# Reading a nanobody interface on 4a-hydroxytetrahydrobiopterin dehydratase

An arginine, flanked by an aspartate and a glutamate, marked a largely helical site on our target, 4a-hydroxytetrahydrobiopterin dehydratase. Facing it was a nanobody of 115 residues. Every structure and effect here was predicted, and none came from a binding measurement.

The target sequence: MALDAADAAIAALAGWSRQDEKWMQGSYRFSTFPAAIAFVDRVAEIAEAMNHHPFIAIDYKKVTLRLTTWHAGGLTELDLESARRYNEIYETSIPARG

The starting nanobody: EVQLVESGGGLVQAGESLRLSCAASGSLDKILQMGWYRQPPGKQREGVAAISYTGITFYAESVKGRFAISKANAKNTVYLQMNSLRPEDTAVYYCKVIGLFPSYWGQGTQVTVSS

Co-folded model of the target and the binder:
């Protein structure tokens, strides 16, 4: 995927940014540690279903996901679709806004 | 093609209950999550409750203890039992089904809670 196309698509993904030529990263904050863990369990379900797995980092109440497509040597639509799914489940994991 | 059929909305008095249902039909890929969102008058759409493929449930804090989500896997149907309804629960309620590559939205059902 061309980098400018990746940047345009990632700009539409709340909380995500391109880290380098091959990786994108998204971060999610939670009010409690158990909520962060529950989110990670849901991420694991999606990753298994898509057969496409992020690197997962848990720093107390913050979860950071990193995505790339190893076989393509960089970012693909599968990384973008994965990030979209993760944002969708996050929206049901936080209190109502505004 | 996937179709979502929502039902159970209506007008009720504060303190009463409603049960929403959403049946998913058509050529369904793996369903990752089923859930409910709502859009109160003049506000942004917000998540209400969700149930994952493996049965893990999630609730917005404002409805915890009053609403219960459940599913009937054999029917690809999700339910939202809404108890002790309050006027602030008034909203259009949307079913959402998260699939592998597309997610699907229902058309919405109105819930109105009068004082």
């Amino acid at each position: 995927m061309a980098l400018d196309a990746a940047d345009a698509a990632i700009a539409a993904l709340a909380g995500w940014s391109r880290q380098d030529e091959k990786w994108m990263q998204g971060s999610y904050r939670f009010s409690t540690f158990p909520a962060a863990i529950a989110f990670v369990d849901r991420v694991a379900e999606i990753a298994e279903a898509m057969n496409h797995h992020p690197f997962i980092a848990i720093d107390y109440k913050k979860v950071t996901l990193r995505l790339t497509t190893w076989h393509a040597g960089g970012l693909t639509e599968l990384d973008l679709e994965s990030a979209r799914r993760y944002n969708e489940i996050y929206e049901t994991s936080i209190p109502a806004r505004g | 093609e996937v179709q979502l059929v929502e039902s159970g909305g209506g007008l009720v008095q504060a303190g009463e209950s409603l049960r929403l249902s959403c049946a998913a039909s058509g050529s369904l890929d793996k369903i990752l999550q089923m859930g409910w969102y709502r859009q109160p008058p003049g506000k942004q759409r917000e998540g209400v409750a969700a149930i994952s493929y493996t049965g893990i449930t999630f609730y917005a804090e404002s409805v915890k203890g009053r609403f219960a989500i459940s599913k009937a896997n054999a029917k690809n149907t999700v339910y939202l039992q809404m108890n002790s309804l309050r006027p602030e629960d008034t909203a259009v309620y949307y079913c959402k089904v998260i699939g592998l590559f597309p997610s699907y939205w229902g058309q919405g059902t109105q819930v109105t809670v009068s004082s």

Residues were numbered sequentially along each chain, with no antibody numbering scheme. At the outset, the nanobody's CDR1 lay against target Arg42, Ile46 and Ala49, its CDR2 met Glu45, and its CDR3 reached from Met50 to Glu88. Each mutant was made from the best design so far, the parent sequence, and compared with it. Swaps always refer to the nanobody.

## 1. Pro102Ala

We began in CDR3 with Pro102Ala, and predicted binding was stronger. The proline had made no steady contact, and alanine only grazed target Arg85. The backbone hydrogen bond to that arginine, however, moved from nanobody Phe101 to Leu100. Removing the proline ring may have let the loop settle differently. Ala102 joined the parent sequence.

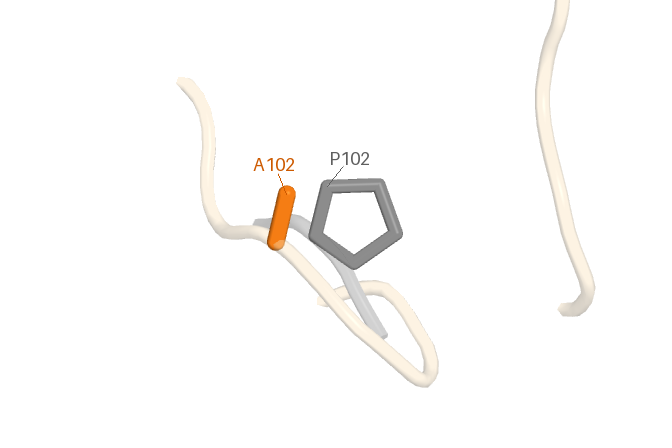
Pro102Ala, with no target residue near enough to draw; close-ups show old side chains in gray, new ones in orange and target residues in blue. These views use one predicted model apiece and draw its polar contacts as dashes; the text follows the consensus of the predictions, so the two can differ.

## 2. Leu100Glu/Phe101His

With Leu100Glu/Phe101His, predicted affinity fell sharply. In CDR3, Leu100 had rested on target Ala49 and Met50, and Phe101 on Glu81. The mutant could not be placed reliably, so its contacts were unknown. A charge beside that nonpolar patch was a plausible cost, though the two swaps could not be separated.

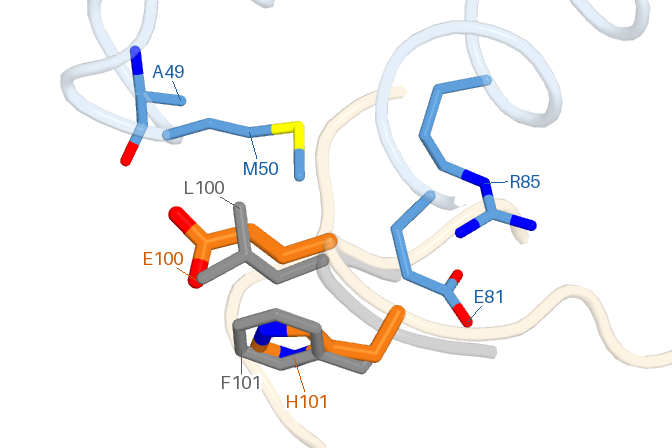
Leu100Glu/Phe101His laid onto the parent's pose, with target Ala49, Met50, Glu81 and Arg85.

## 3. Tyr53His

Tyr53His, in CDR2, was predicted to be harmless but no help. Tyrosine had hydrogen-bonded to the backbone of target Glu45 and leaned on both Glu45 and Ala49. Histidine kept only the packing on Glu45, which suggested that the other contacts contributed little. The tyrosine stayed.

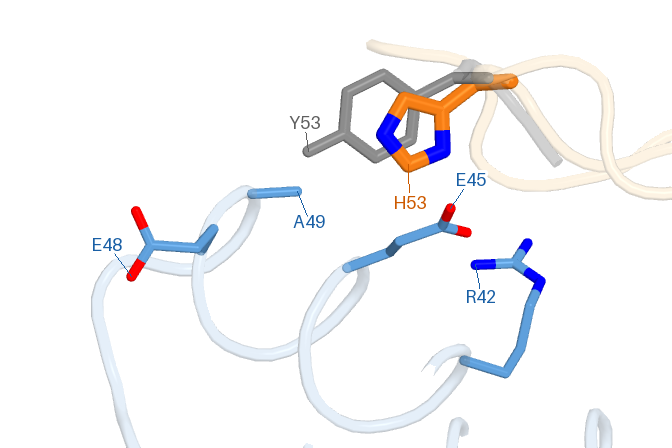
Tyr53His beside target Arg42, Glu45, Glu48 and Ala49.

## 4. Phe58Lys

The modelled interaction got weaker with Phe58Lys. This CDR2 phenylalanine had lain against target Arg42, and with lysine the docking became uncertain. An aromatic ring can sit comfortably against arginine, whereas lysine brings a second positive charge, a likely reason for the loss.

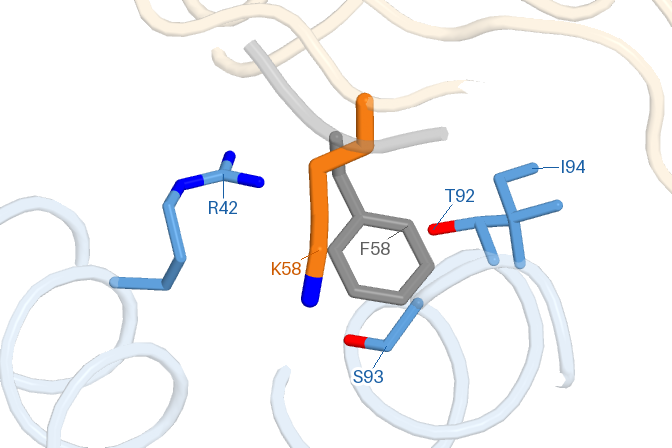
Phe58Lys near target Arg42, Thr92, Ser93 and Ile94.

## 5. Ile56Lys/Gly99Ala

Next came Ile56Lys/Gly99Ala, and predicted affinity rose. In CDR2, lysine preserved the isoleucine's packing on target Glu45 and added salt bridges to Asp41 and Glu45. In CDR3, alanine brushed target Arg85 just as glycine had, while nanobody Phe101 gained contact with target Leu78. Charge pairing or a stiffer loop could have helped, and this mutant could not tell us which. Both swaps were carried forward.

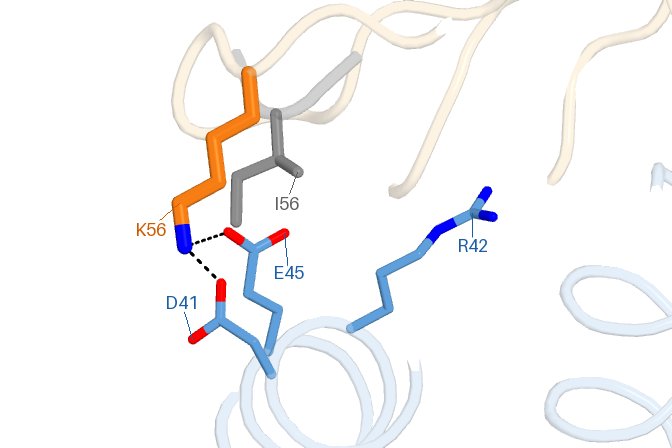
Ile56Lys with target Asp41, Arg42 and Glu45.

## 6. Gln33Glu

Gln33Glu made the modelled interaction stronger. The CDR1 glutamine's hydrogen bond to target Arg42 became a salt bridge, and since the two side chains are nearly the same shape, charge was the likely cause. Nearby, nanobody Lys30 and Leu32 gained contacts with target Ala49, while Tyr53 let go of target Glu45 and Leu100 of target Ala49. Glu33 entered the parent sequence.

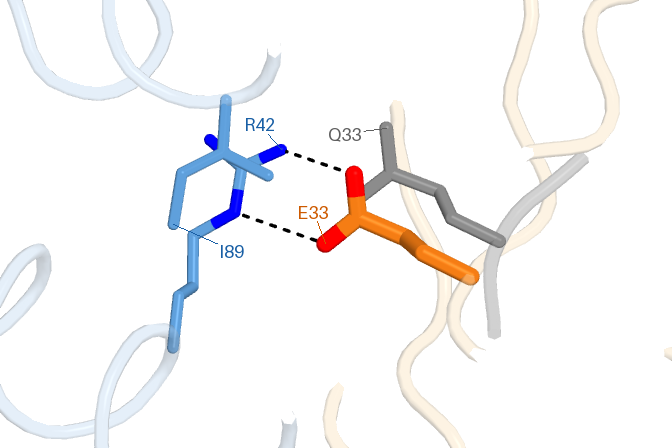
Gln33Glu with target Arg42 and Ile89.

## 7. Thr54Gly/Lys96Arg

The pair Thr54Gly/Lys96Arg was predicted to be helpful. In CDR2, threonine had packed against target Glu45 and hydrogen-bonded to it through both side chain and backbone, whereas glycine hardly reached it. In CDR3, arginine lay against target Glu88, which lysine had only skimmed in the parent. That closer fit may have outweighed the lost bonds, or glycine may have eased the loop. Both swaps were kept, with the credit unresolved.

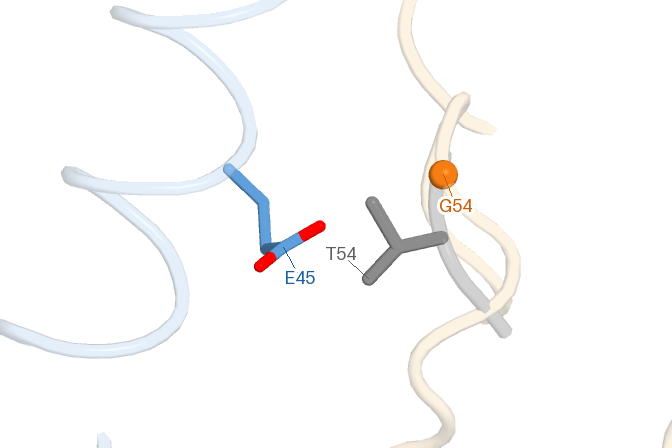
Thr54Gly next to target Glu45.

## 8. Ser103Val

Predicted binding was much weaker after Ser103Val. The CDR3 serine had hydrogen-bonded to target Glu88, and valine could only press against it. Nanobody Arg96 also left Glu88 and came close to the like charge of target Arg42. Both the missing hydroxyl and the added bulk may have disturbed this corner.

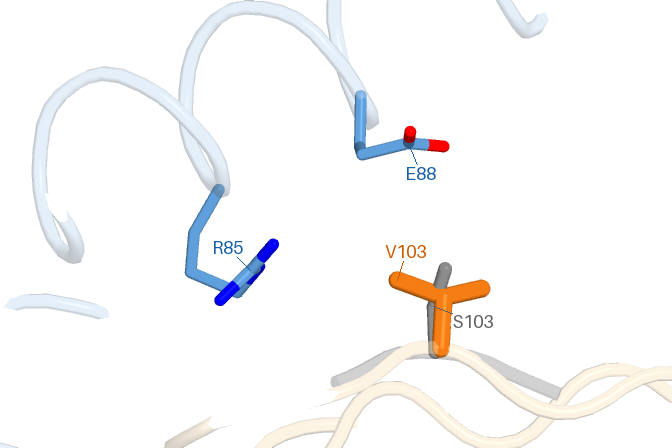
Ser103Val with target Arg85 and Glu88.

## 9. Phe58Tyr/Ser103Asn

Phe58Tyr/Ser103Asn sent predicted affinity steeply down. Phenylalanine had by now spanned target Asp41, Arg42 and Glu45; tyrosine hydrogen-bonded to Asp41 but packed only on Arg42. Asparagine retained the hydrogen bond to target Glu88 and added packing, and the nanobody's Gly54 backbone bonded to target Glu45. On paper these looked like reasonable exchanges, and the contacts did not explain so large a loss.

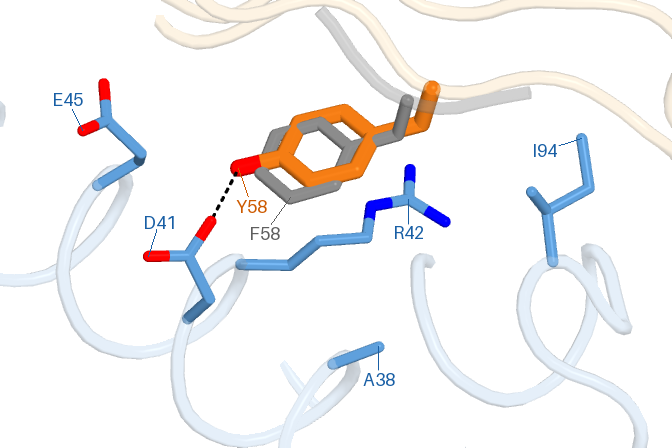
Phe58Tyr among target Ala38, Asp41, Arg42, Glu45 and Ile94.

## 10. Glu33Gln

The reversal Glu33Gln was predicted to be very harmful. The salt bridge to target Arg42 went back to a neutral hydrogen bond, with no other change in contacts. Having now seen this swap alone in both directions, we had good grounds to infer that the negative charge mattered.

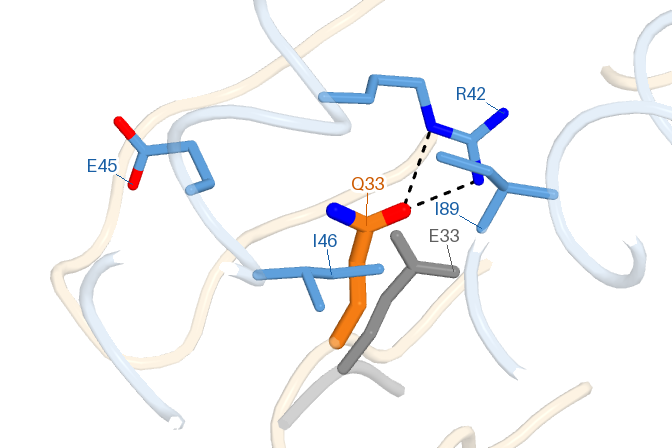
Glu33Gln facing target Arg42, Glu45, Ile46 and Ile89.

## 11. Phe58Ile/Leu100Asp

For Phe58Ile/Leu100Asp, the modelled interaction got far weaker. The swaps removed the ring covering target Asp41, Arg42 and Glu45 and the leucine resting on Met50, and no trustworthy pose emerged. As in mutant 2, an acid at nanobody position 100 accompanied a large drop, but again a second swap could have been responsible.

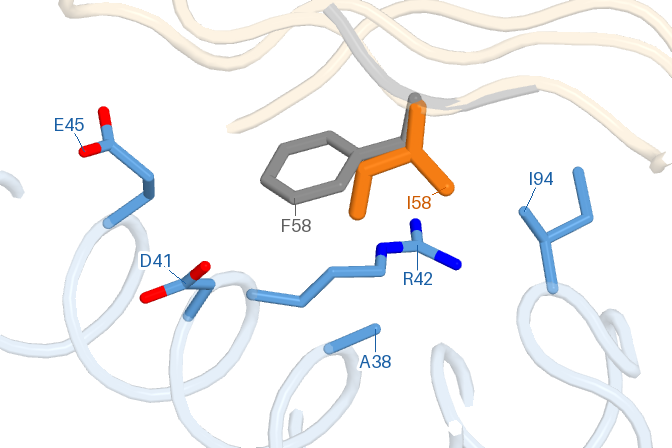
Phe58Ile laid onto the parent's pose, with target Ala38, Asp41, Arg42, Glu45 and Ile94.

## 12. Lys30Ile/Ala50Trp

Lys30Ile/Ala50Trp lowered predicted affinity. The CDR1 lysine had packed on target Ala49 and hydrogen-bonded to its backbone, while isoleucine made no lasting contact. In CDR2, tryptophan pressed on target Arg42, which alanine had scarcely reached. Nanobody Arg96 and Ile98 also gained contacts, with target Glu88 and Arg85 respectively. Losing the lysine's hold or crowding Arg42 could have outweighed those additions.

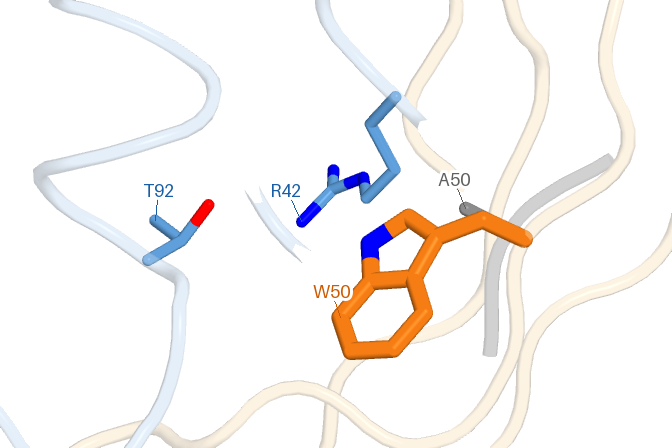
Ala50Trp with target Arg42 and Thr92.

## 13. Leu32Phe/Ser52Gln

With Leu32Phe/Ser52Gln, predicted binding became much weaker. Leu32 in CDR1 had nestled among target Ile46, Ala49, Met50 and Arg85, and Ser52 in CDR2 had hydrogen-bonded to Glu45. The mutant's position on the target was too uncertain to read. Both replacements were larger, so crowding at either spot was a possibility.

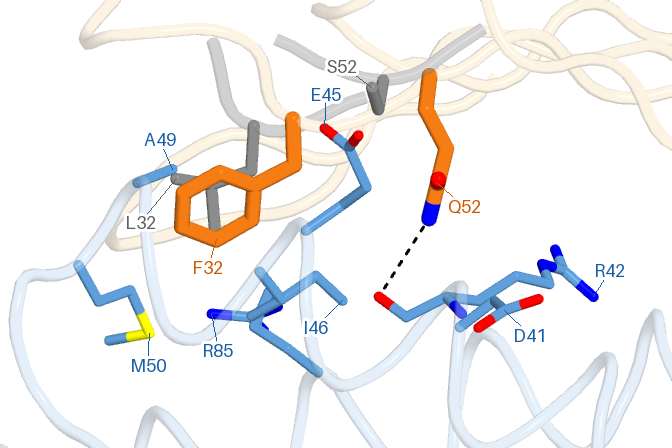
Leu32Phe/Ser52Gln with target Arg42, Glu45, Ile46, Ala49, Met50 and Arg85.

## 14. Ser103Asn

On its own, Ser103Asn was predicted to be harmful, though less so than when paired in mutant 9. Asparagine kept the hydrogen bond to target Glu88 and packed against it, but nanobody Arg96 lost its contact there, as it had with valine. A hydrogen bond was evidently not enough, and serine's small size probably mattered too.

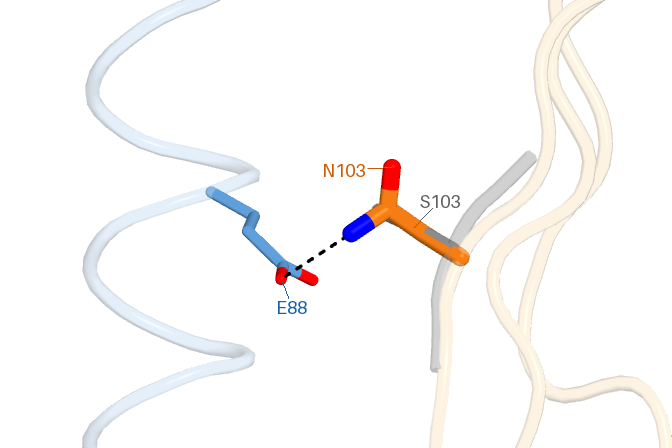
Ser103Asn beside target Glu88.

## 15. Leu32Asn/Leu100Phe

Predicted affinity fell a long way with Leu32Asn/Leu100Phe. Both leucines had touched target Met50, and Leu32 had also covered Ile46 and Ala49. The model offered no dependable arrangement for the mutant. A polar amide may have suited that greasy patch poorly, or the ring may have been too bulky.

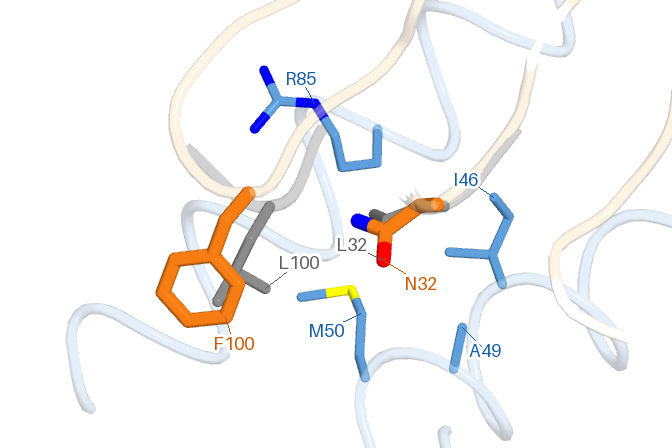
Leu32Asn/Leu100Phe laid onto the parent's pose, with target Ile46, Ala49, Met50 and Arg85.

## 16. Lys56Ile

Lys56Ile left predicted binding about the same. Isoleucine gave up the salt bridge to target Asp41 but still packed on Glu45. Elsewhere, nanobody Gly47 lost its backbone bond to target Thr92, while Tyr37 bonded to target Arg42, and Thr57 and Phe58 reached the target's tail. The lysine's charge thus seemed dispensable, a caution against crediting it for mutant 5. The parent sequence stood.

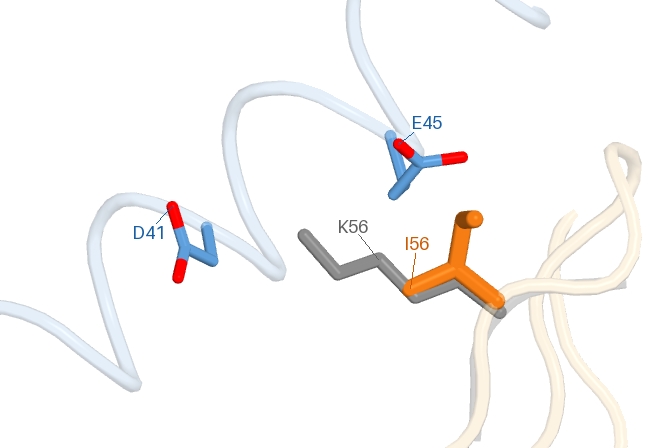
Lys56Ile with target Asp41 and Glu45.

## 17. Leu32Ile/Lys56Thr

Leu32Ile/Lys56Thr was predicted to do considerable harm. Isoleucine held on to target Ile46 and Ala49 but missed Met50 and Arg85. Threonine lost the bridge to target Asp41 and only brushed Glu45. Nanobody Lys30 and Tyr53 each lost a contact with target Ala49 as well. Since position 56 had just tolerated losing its charge, suspicion fell on the changed branching at 32, although threonine's poorer packing could have contributed.

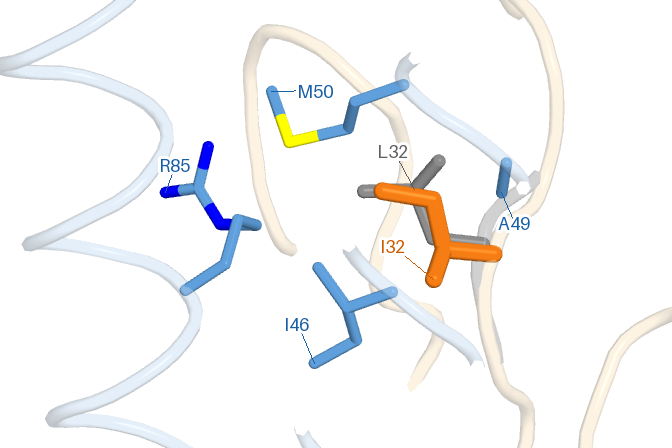
Leu32Ile against target Ile46, Ala49, Met50 and Arg85.

## 18. Lys56Val

After Lys56Val, predicted affinity was essentially unchanged. Like isoleucine, valine packed on target Glu45 without a salt bridge. Nanobody Tyr37, Arg96 and Ile98 picked up contacts with target Thr92, Glu88 and Arg85 respectively, perhaps in compensation. Packing appeared to suffice at this position, and lysine was retained.

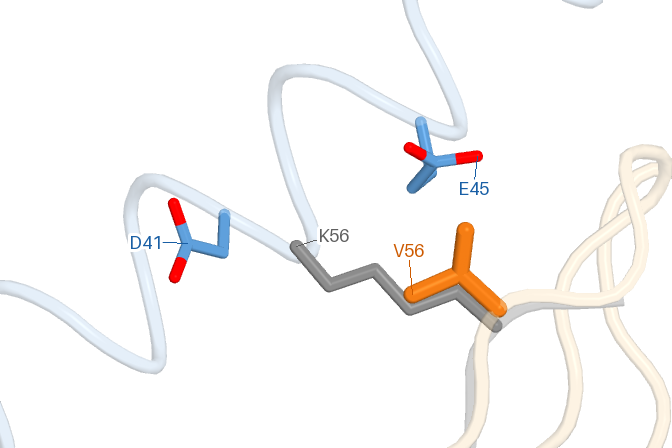
Lys56Val with target Asp41 and Glu45.

## The resulting design

The best design overall was mutant 7, carrying Gln33Glu/Thr54Gly/Ile56Lys/Lys96Arg/Gly99Ala/Pro102Ala. Its predicted binding was far stronger than that of the starting nanobody, although the modelled interface was only moderately certain.

Its sequence: EVQLVESGGGLVQAGESLRLSCAASGSLDKILEMGWYRQPPGKQREGVAAISYGGKTFYAESVKGRFAISKANAKNTVYLQMNSLRPEDTAVYYCRVIALFASYWGQGTQVTVSS

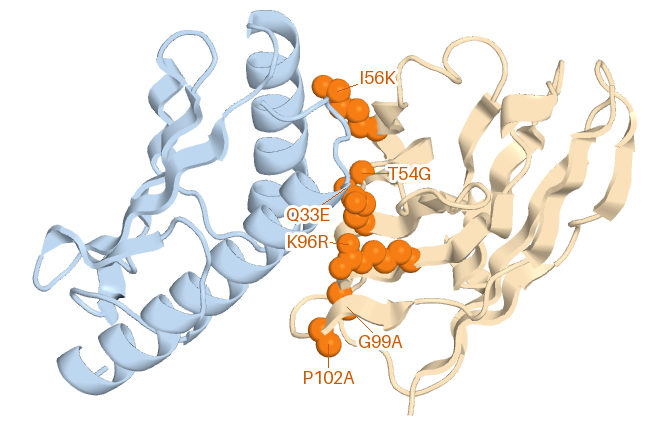
The whole final complex, with the target in pale blue, the nanobody in pale orange and side chains that differ from the start as orange spheres.

## What this target wanted from a binder

The predictions most clearly favored an acid at nanobody position 33, paired with target Arg42, and a small serine at 103, hydrogen-bonded to target Glu88. They also preferred alanine to proline at 102. Phenylalanine at 58, lying across target Asp41, Arg42 and Glu45, fared better than lysine.

Leucines at nanobody positions 32 and 100 covered the target's nonpolar patch of Ile46, Ala49 and Met50. Every mutant altering either had much weaker predicted binding, although each carried two swaps. Evidence for nanobody Lys30, Ser52, Gly54, Arg96, Ala99 and Phe101 likewise came only from pairs. There was more freedom at 53, which accepted histidine, and at 56, where lysine, isoleucine and valine all packed on target Glu45.

The predictions argued against neutralizing position 33, enlarging 103 or putting a positive charge at 58, and more tentatively against polar or reshaped side chains on the nonpolar patch. They favored side chains matched in charge and size to their surroundings, and an extra contact alone was no promise of a gain.